Student: Which surface of the target does this binder cover?

Tutor: It covers a patch of helices and adjoining loops on the carrier domain of TpzA, a nonribosomal peptide synthetase from Aspergillus terreus. The binder is a nanobody. All structures and binding outcomes here are computed predictions, not measurements.

Student: The target sequence is: SEVEHLIHAIVCEILAIRSDQVSMRDDFFHLGGNSMSAIKLAAAAKRRSLKLVVADIFKHSVLADMATVALKTS

The starting nanobody is: EVQLVESGGGLVQPGGSLRLSCTTSTSLSDFAEVGWYRQAPGKQRELVASIFLDGRTIYADSMKGRFTISRDNARNTVFLEMNNLTTEDTAVYYCNADKVVGEYGVESYWGQGTQVTVSS

The two are predicted to dock like this:
Amino acid sequence: SEVEHLIHAIVCEILAIRSDQVSMRDDFFHLGGNSMSAIKLAAAAKRRSLKLVVADIFKHSVLADMATVALKTS
Amino acid sequence: EVQLVESGGGLVQPGGSLRLSCTTSTSLSDFAEVGWYRQAPGKQRELVASIFLDGRTIYADSMKGRFTISRDNARNTVFLEMNNLTTEDTAVYYCNADKVVGEYGVESYWGQGTQVTVSS
């Protein structure tokens, strides 16, 4: 989906990982994310009109699950 | 007020083991991530290991296989078990706890550090 593509792109950018090395089935923290990168992820998502708060990232850290809780904003 | 108290540091011979403890003054479940960092003289502070509220763990690459992080919610304590220590592990070890605040923020809390010295 569009949301999945956005989250995938943001995660690759923030963690500095090539897109072919990140699956939507991967866990953000297993990929090397932490509290600071979670802040960056939430901020980057907000800049792309996705509501994805820091608590959501900790609760739904598998990227596909994260995509289901992120909301496009208008 | 949140306070983190580290203990368990000391002097150990190469090949030895230590267990560090970090006790939080508020419930350990208040923190999304609790971790250990270390800083050797003249070096930048670096991550050693982190543990998340749900029990997932992260280790710096150089620590894998020798160090184990764990949590005990009943005692509000996070442990770092360090095995097969070398002189390169000599550093001040700091506990860090991160609490989610609001929708987009994290408050970070740090202990005062505990010295680990590996020397014969």
């Amino acid at each position: 989906s569009e949301v999945e593509h956005l989250i995938h792109a943001i995660v690759c950018e923030i963690l500095a990982i090539r897109s072919d090395q990140v699956s939507m089935r991967d866990d953000f923290f297993h990929l090397g994310g932490n509290s600071m990168s979670a802040i960056k992820l939430a901020a980057a998502a907000k800049r792309r009109s996705l509501k994805l708060v820091v608590a959501d990232i900790f609760k739904h850290s598998v990227l596909a699950d994260m995509a289901t809780v992120a909301l496009k904003t208008s | 007020e949140v306070q983190l108290v580290e203990s368990g540091g000391g002097l150990v011979q190469p090949g030895g083991s230590l267990r560090l403890s970090c006790t939080t003054s508020t419930s350990l479940s208040d923190f999304a991530e609790v971790g250990w960092y270390r800083q050797a003289p003249g070096k930048q502070r670096e991550l050693v290991a982190s543990i998340f509220l749900d029990g997932r763990t992260i280790y710096a690459d150089s620590m894998k296989g020798r160090f184990t992080i764990s949590r005990d919610n009943a005692r509000n304590t996070v442990f770092l078990e360090m095995n097969n220590l070398t002189t390169e592990d000599t550093a001040v070890y700091y506990c860090n706890a991160d609490k989610v605040v609001g929708e987009y923020g994290v408050e970070s809390y740090w202990g005062q550090g505990t010295q680990v010295t590996v020397s014969s």

Numbering runs sequentially along each chain, with no antibody scheme. How do the two meet?

Tutor: The binder's Ala32 in CDR1 and Phe52 and Ile58 in CDR2 together cover target Phe29 and Phe58, while its Arg56 makes polar contacts. CDR3 lies across target residues from Ser35 to Phe58.

Student: If a variant with Ile58Leu and Tyr104Ile were made, would it lose grip on the target?

Tutor: Yes, its predicted grip loosens greatly, so the starting design remains the current lead. Binder Ile58 rests on target Phe29, and Tyr104 in CDR3 on target Ala42, Lys46 and Val53. The variant cannot be placed reliably, and this step cannot separate the substitutions.

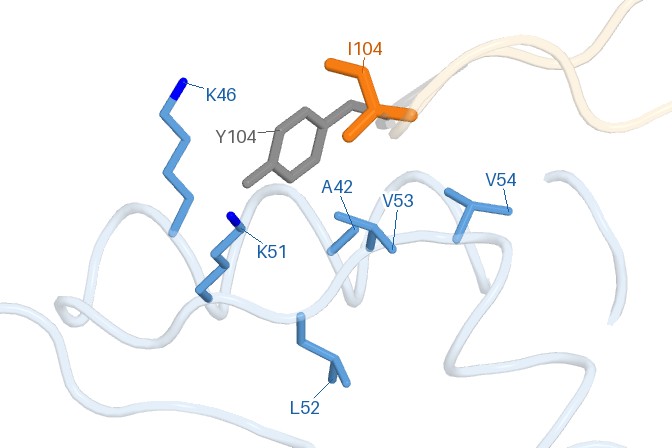
Tyr104Ile, with the old side chain gray, the new one orange and target residues blue, including Ala42, Lys46 and Val53. Dashes in these pictures mark polar contacts in a single prediction; only those that persist from model to model count as bonds in the text.

Student: True or false: Asp98Tyr with Val100Thr makes a weaker binder.

Tutor: True, it is predicted to be far weaker. In CDR3, Asp98 hydrogen-bonds to target Ser35, and Val100 sits against target Val54, Ala55 and Phe58. No dependable pose emerges; added bulk or a hydroxyl facing that greasy patch could be responsible.

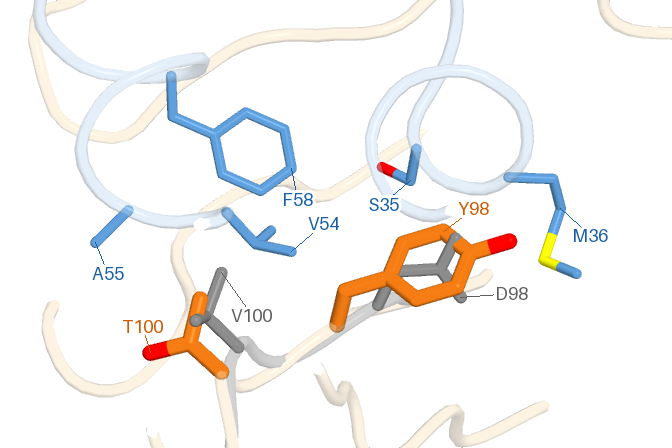
Asp98Tyr and Val100Thr with target Ser35, Val54, Ala55 and Phe58.

Student: Does the variant with Tyr104Phe and Val106Thr hold on more tightly?

Tutor: Seemingly not; its modelled grip loosens sharply. The binder loses a hydroxyl near target Ala42 and Lys46, and gains one where its Val106 meets target Ser35 and Ile39. Shapes change little, so polarity may matter, but the new contacts are uncertain.

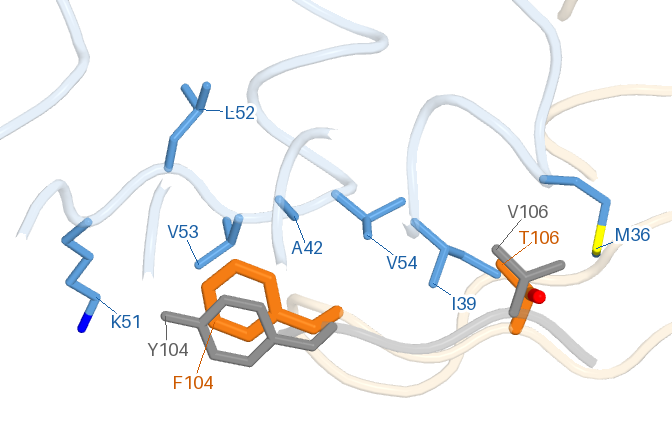
Tyr104Phe and Val106Thr laid onto the earlier pose, with target Ile39, Ala42 and Val53.

Student: Would Glu33Asp with Phe52Ser cost the binder its grip?

Tutor: Yes, a large loss is predicted. Binder Glu33 only grazes target Ser35, whereas Phe52 lies against target Phe29 and Phe58. Losing that aromatic packing is a plausible cause, though the substitutions come together and leave no trustworthy pose.

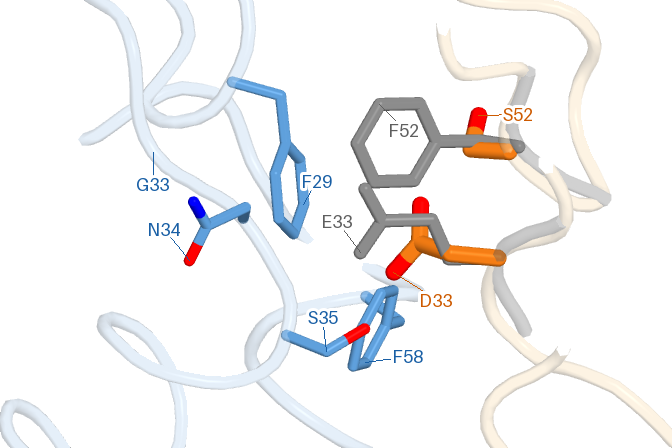
Glu33Asp and Phe52Ser laid onto the earlier pose, with target Phe29, Ser35 and Phe58.

Student: True or false: Val106Ile alone weakens binding.

Tutor: True, predicted binding weakens. Valine fits against target Ser35 and Ile39. Isoleucine is also hydrophobic but larger, so space may be tight, although the variant's placement is too uncertain to tell.

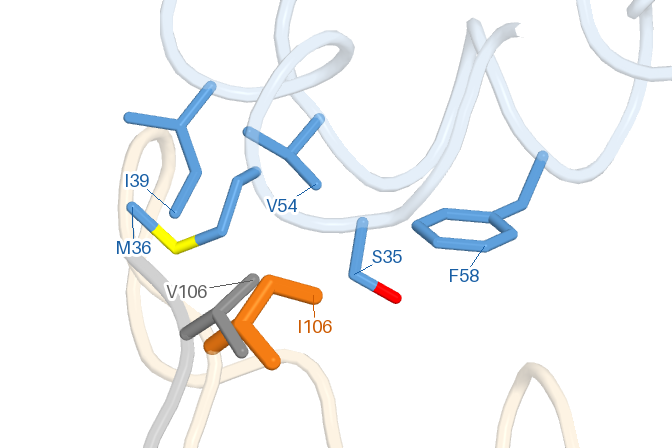
Val106Ile with target Ser35, Ile39, Val54 and Phe58.

Student: Does Ile58Leu with Asp98Lys give a tighter hold?

Tutor: Seemingly yes; predicted binding improves, and this becomes the current lead. Binder Leu58 keeps target Phe29 and also reaches His30. Lys98 leans on target Ser35 where aspartate made a hydrogen bond. Leucine's different branching may broaden the packing, but neither substitution can be credited alone.

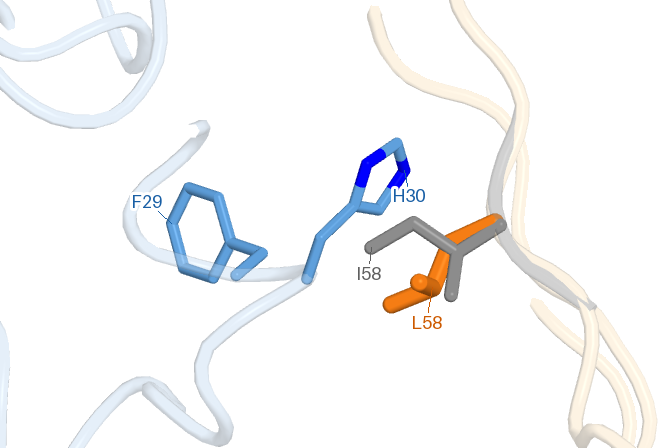
Ile58Leu with target Phe29 and His30, the old binder laid onto the new pose.

Student: If Leu58Asn and Lys98Leu were made next, would the grip slip?

Tutor: Yes, it is expected to loosen, so neither is kept. Binder Asn58 touches target Phe29 but gives up His30, while position 98 trades target Ser35 for Phe58. A polar amide may cover the Phe29 and His30 rings less well than leucine.

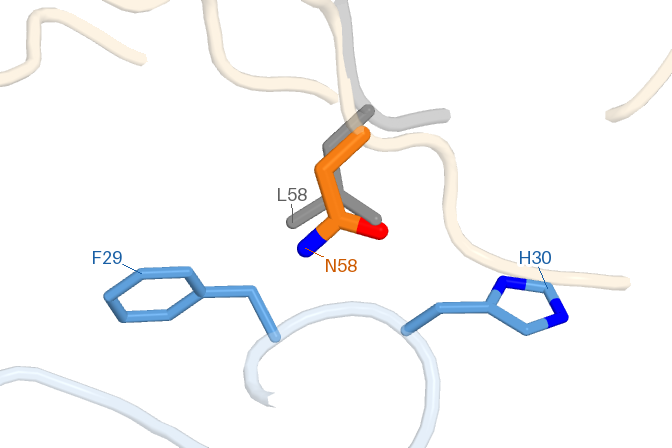
Leu58Asn with target Phe29 and His30.

Student: True or false: Lys98Asn with Gly105Met makes a weaker binder.

Tutor: False, it is predicted to be stronger, and both join the current lead. Where lysine simply rests on target Ser35, Asn98 hydrogen-bonds to it and touches target Phe58. Binder Met105, like the glycine, only brushes target Val54.

Elsewhere, binder Arg56 gains a hydrogen bond to the target's Lys59 backbone but loses its salt bridge with target Asp27, which binder Leu58 now touches. The binder's framework Asp61 bonds to target His30, and its Val100 leaves target Val54. With so much shifting, the credit is unclear.

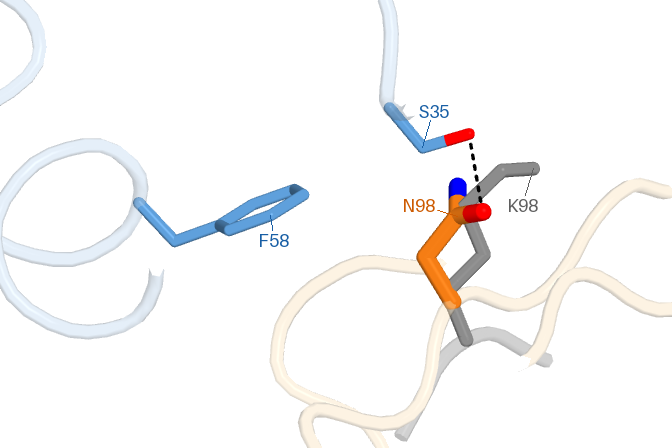
Lys98Asn with target Ser35 and Phe58.

Student: Does Tyr104Ile on its own hold the target more tightly?

Tutor: Seemingly not; the computed grip loosens. Tyrosine spans target Ala42 and Lys46, while isoleucine reaches only Ala42. The ring probably offers a surface for lysine's long carbon chain that isoleucine cannot.

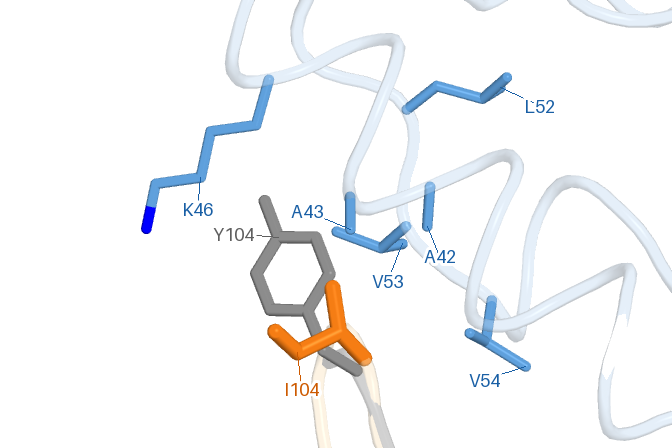
Tyr104Ile with target Ala42, Ala43 and Lys46.

Student: Would Arg56Leu with Glu103Asp lose grip?

Tutor: Yes, the predicted loss is severe. Binder Arg56 hydrogen-bonds to target Ser61 and the backbone of Phe58 and Lys59. Glu103 in CDR3 forms a salt bridge with target Lys51, touches Val53 and bonds backbone to backbone with Val54. Leucine's side chain cannot hydrogen-bond and aspartate has less reach; with no reliable pose, either could matter.

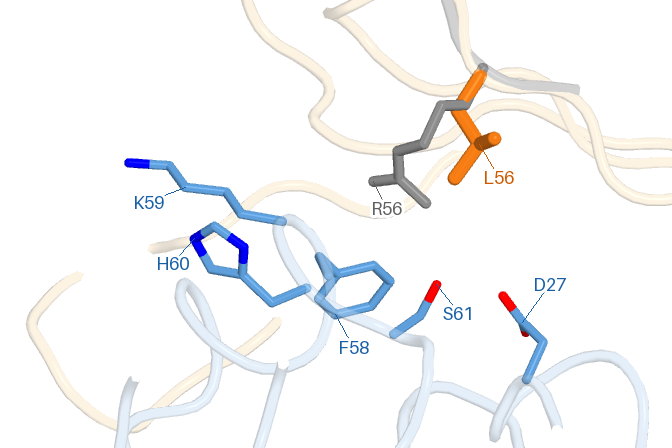
Arg56Leu laid onto the earlier pose, with target Phe58, Lys59 and Ser61.

Student: True or false: Glu33Arg weakens the binder.

Tutor: False, modelled binding strengthens, and Arg33 enters the current lead. Both old and new CDR1 side chains lie against target Phe58. Binder Val106 now reaches that ring too, while Asn98 loses its hydrogen bond to target Ser35. A positive charge may suit an aromatic face better than a negative one, though the contacts alone do not explain the gain.

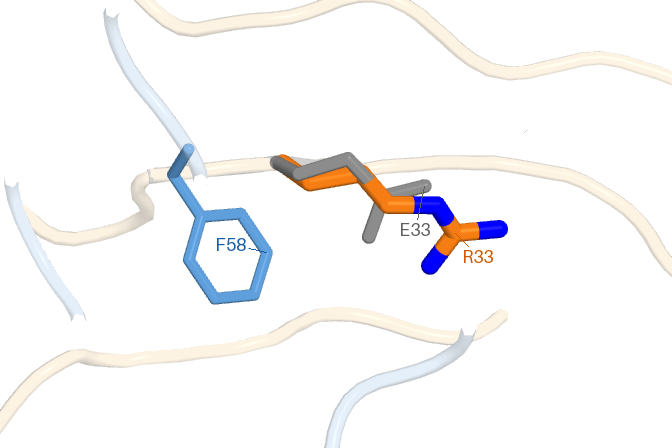
Glu33Arg with target Phe58.

Student: Does the Tyr104Trp variant hold on more tightly?

Tutor: Apparently not; its predicted hold weakens. Tryptophan touches target Ala42 and Lys46 just as tyrosine does, so the contacts offer no explanation. A larger ring is evidently not enough.

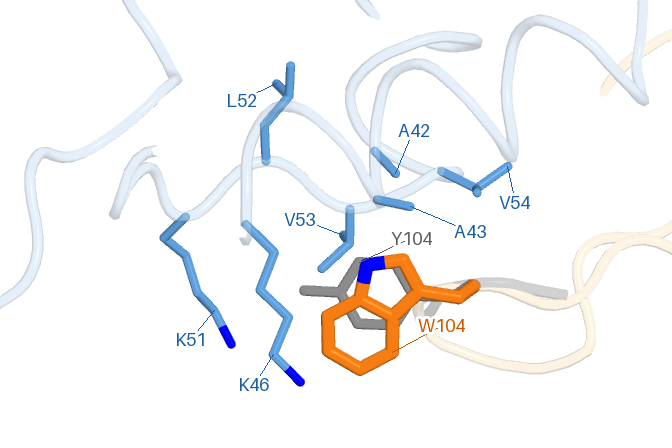
Tyr104Trp with target Ala42, Ala43 and Lys46.

Student: If Ala32Trp and Arg56Asn were made, would the grip loosen?

Tutor: Yes, drastically in the prediction. Binder Ala32 sits against target Phe58, where tryptophan might crowd, and asparagine may be too short for arginine's hydrogen bonds. No credible pose is available to settle it.

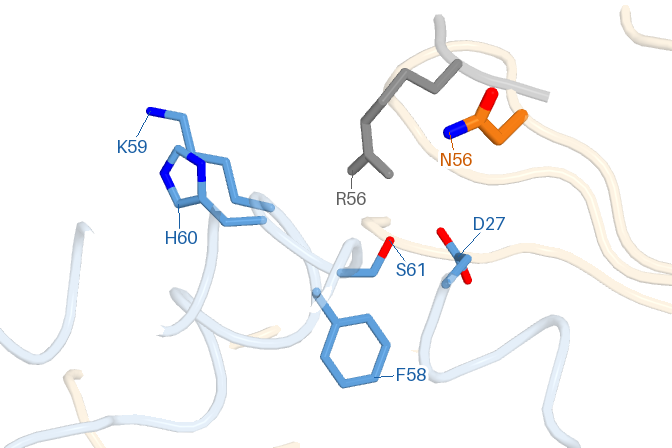
Arg56Asn with target Phe58, Lys59 and Ser61.

Student: True or false: Asn98Trp makes binding weaker.

Tutor: True, by prediction. Asparagine touches target Phe58, while tryptophan also reaches Phe29, Asn34 and Ser35, and binder Val100 regains target Val54. However, binder Arg33 and Phe52 both lose target Phe58, and Arg56 loses its bond to target Lys59. The big ring seems to gain contacts at its neighbours' expense.

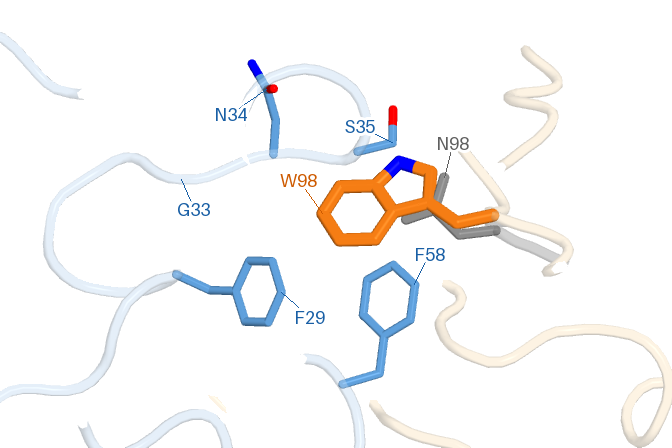
Asn98Trp with target Phe29, Asn34, Ser35 and Phe58.

Student: Does Asp54Glu with Arg56Gly tighten the hold?

Tutor: Seemingly not; the modelled hold loosens. In CDR2, Glu54 settles against target Lys59, which aspartate hardly reaches, but Gly56 makes no lasting contact. Losing arginine's hydrogen bonds probably outweighs the added packing.

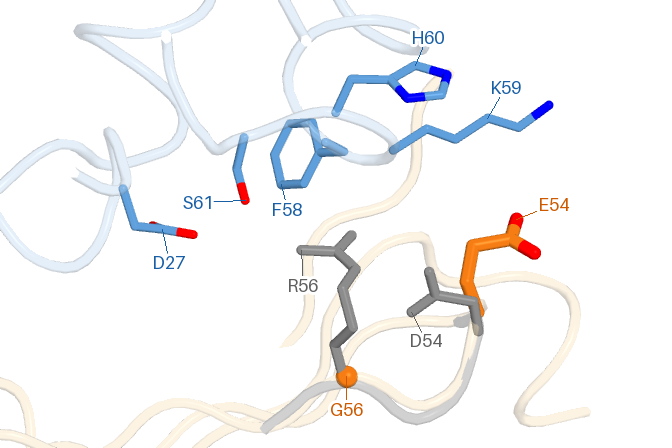
Asp54Glu and Arg56Gly with target Phe58, Lys59 and Ser61.

Student: Would a variant with Val100Leu and Val106Pro lose grip?

Tutor: Yes, its expected grip is far looser. Binder Val100 covers target Ala55 and Phe58, and Val106 covers target Ser35, Ile39, Val54 and Phe58. Leucine may overfill its space, or proline may distort CDR3, but the variant's position is unresolved.

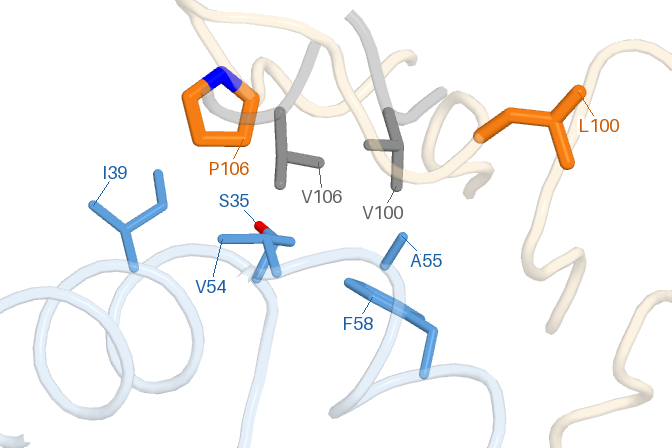
Val100Leu and Val106Pro laid onto the earlier pose, with target Ile39, Val54, Ala55 and Phe58.

Student: Which design comes out best overall?

Tutor: The one carrying Glu33Arg, Ile58Leu, Asp98Asn and Gly105Met. It is predicted to bind far better than the start, with a confidently modelled interface. Its sequence is: EVQLVESGGGLVQPGGSLRLSCTTSTSLSDFARVGWYRQAPGKQRELVASIFLDGRTLYADSMKGRFTISRDNARNTVFLEMNNLTTEDTAVYYCNANKVVGEYMVESYWGQGTQVTVSS

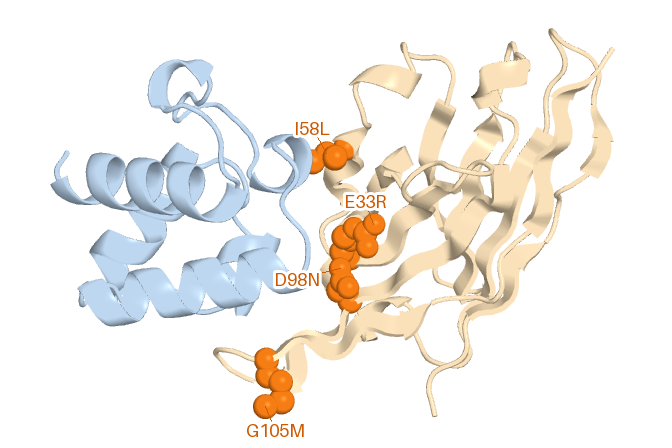
The final complex, target pale blue and binder pale orange, with side chains that differ from the start as orange spheres.

Student: So what does this target want from a binder?

Tutor: The predictions favor surrounding target Phe58 with side chains that leave one another room: the binder's small Ala32, long cationic Arg33, aromatic Phe52, compact Asn98, and valines at 100 and 106. They favor leucine at binder position 58 over target Phe29 and His30, arginine at 56 for hydrogen bonds, and tyrosine at 104 across target Ala42 and Lys46. Binder Glu103 pairs backbones with target Val54, and Asp61 bonds to target His30, while any contribution from Met105 is unproven.

They disfavor tryptophan at binder positions 98 or 104 and isoleucine at 104 or 106, each tested alone. Replacing binder Phe52, Arg56 or Val100 also looks risky, though that evidence comes only from paired substitutions.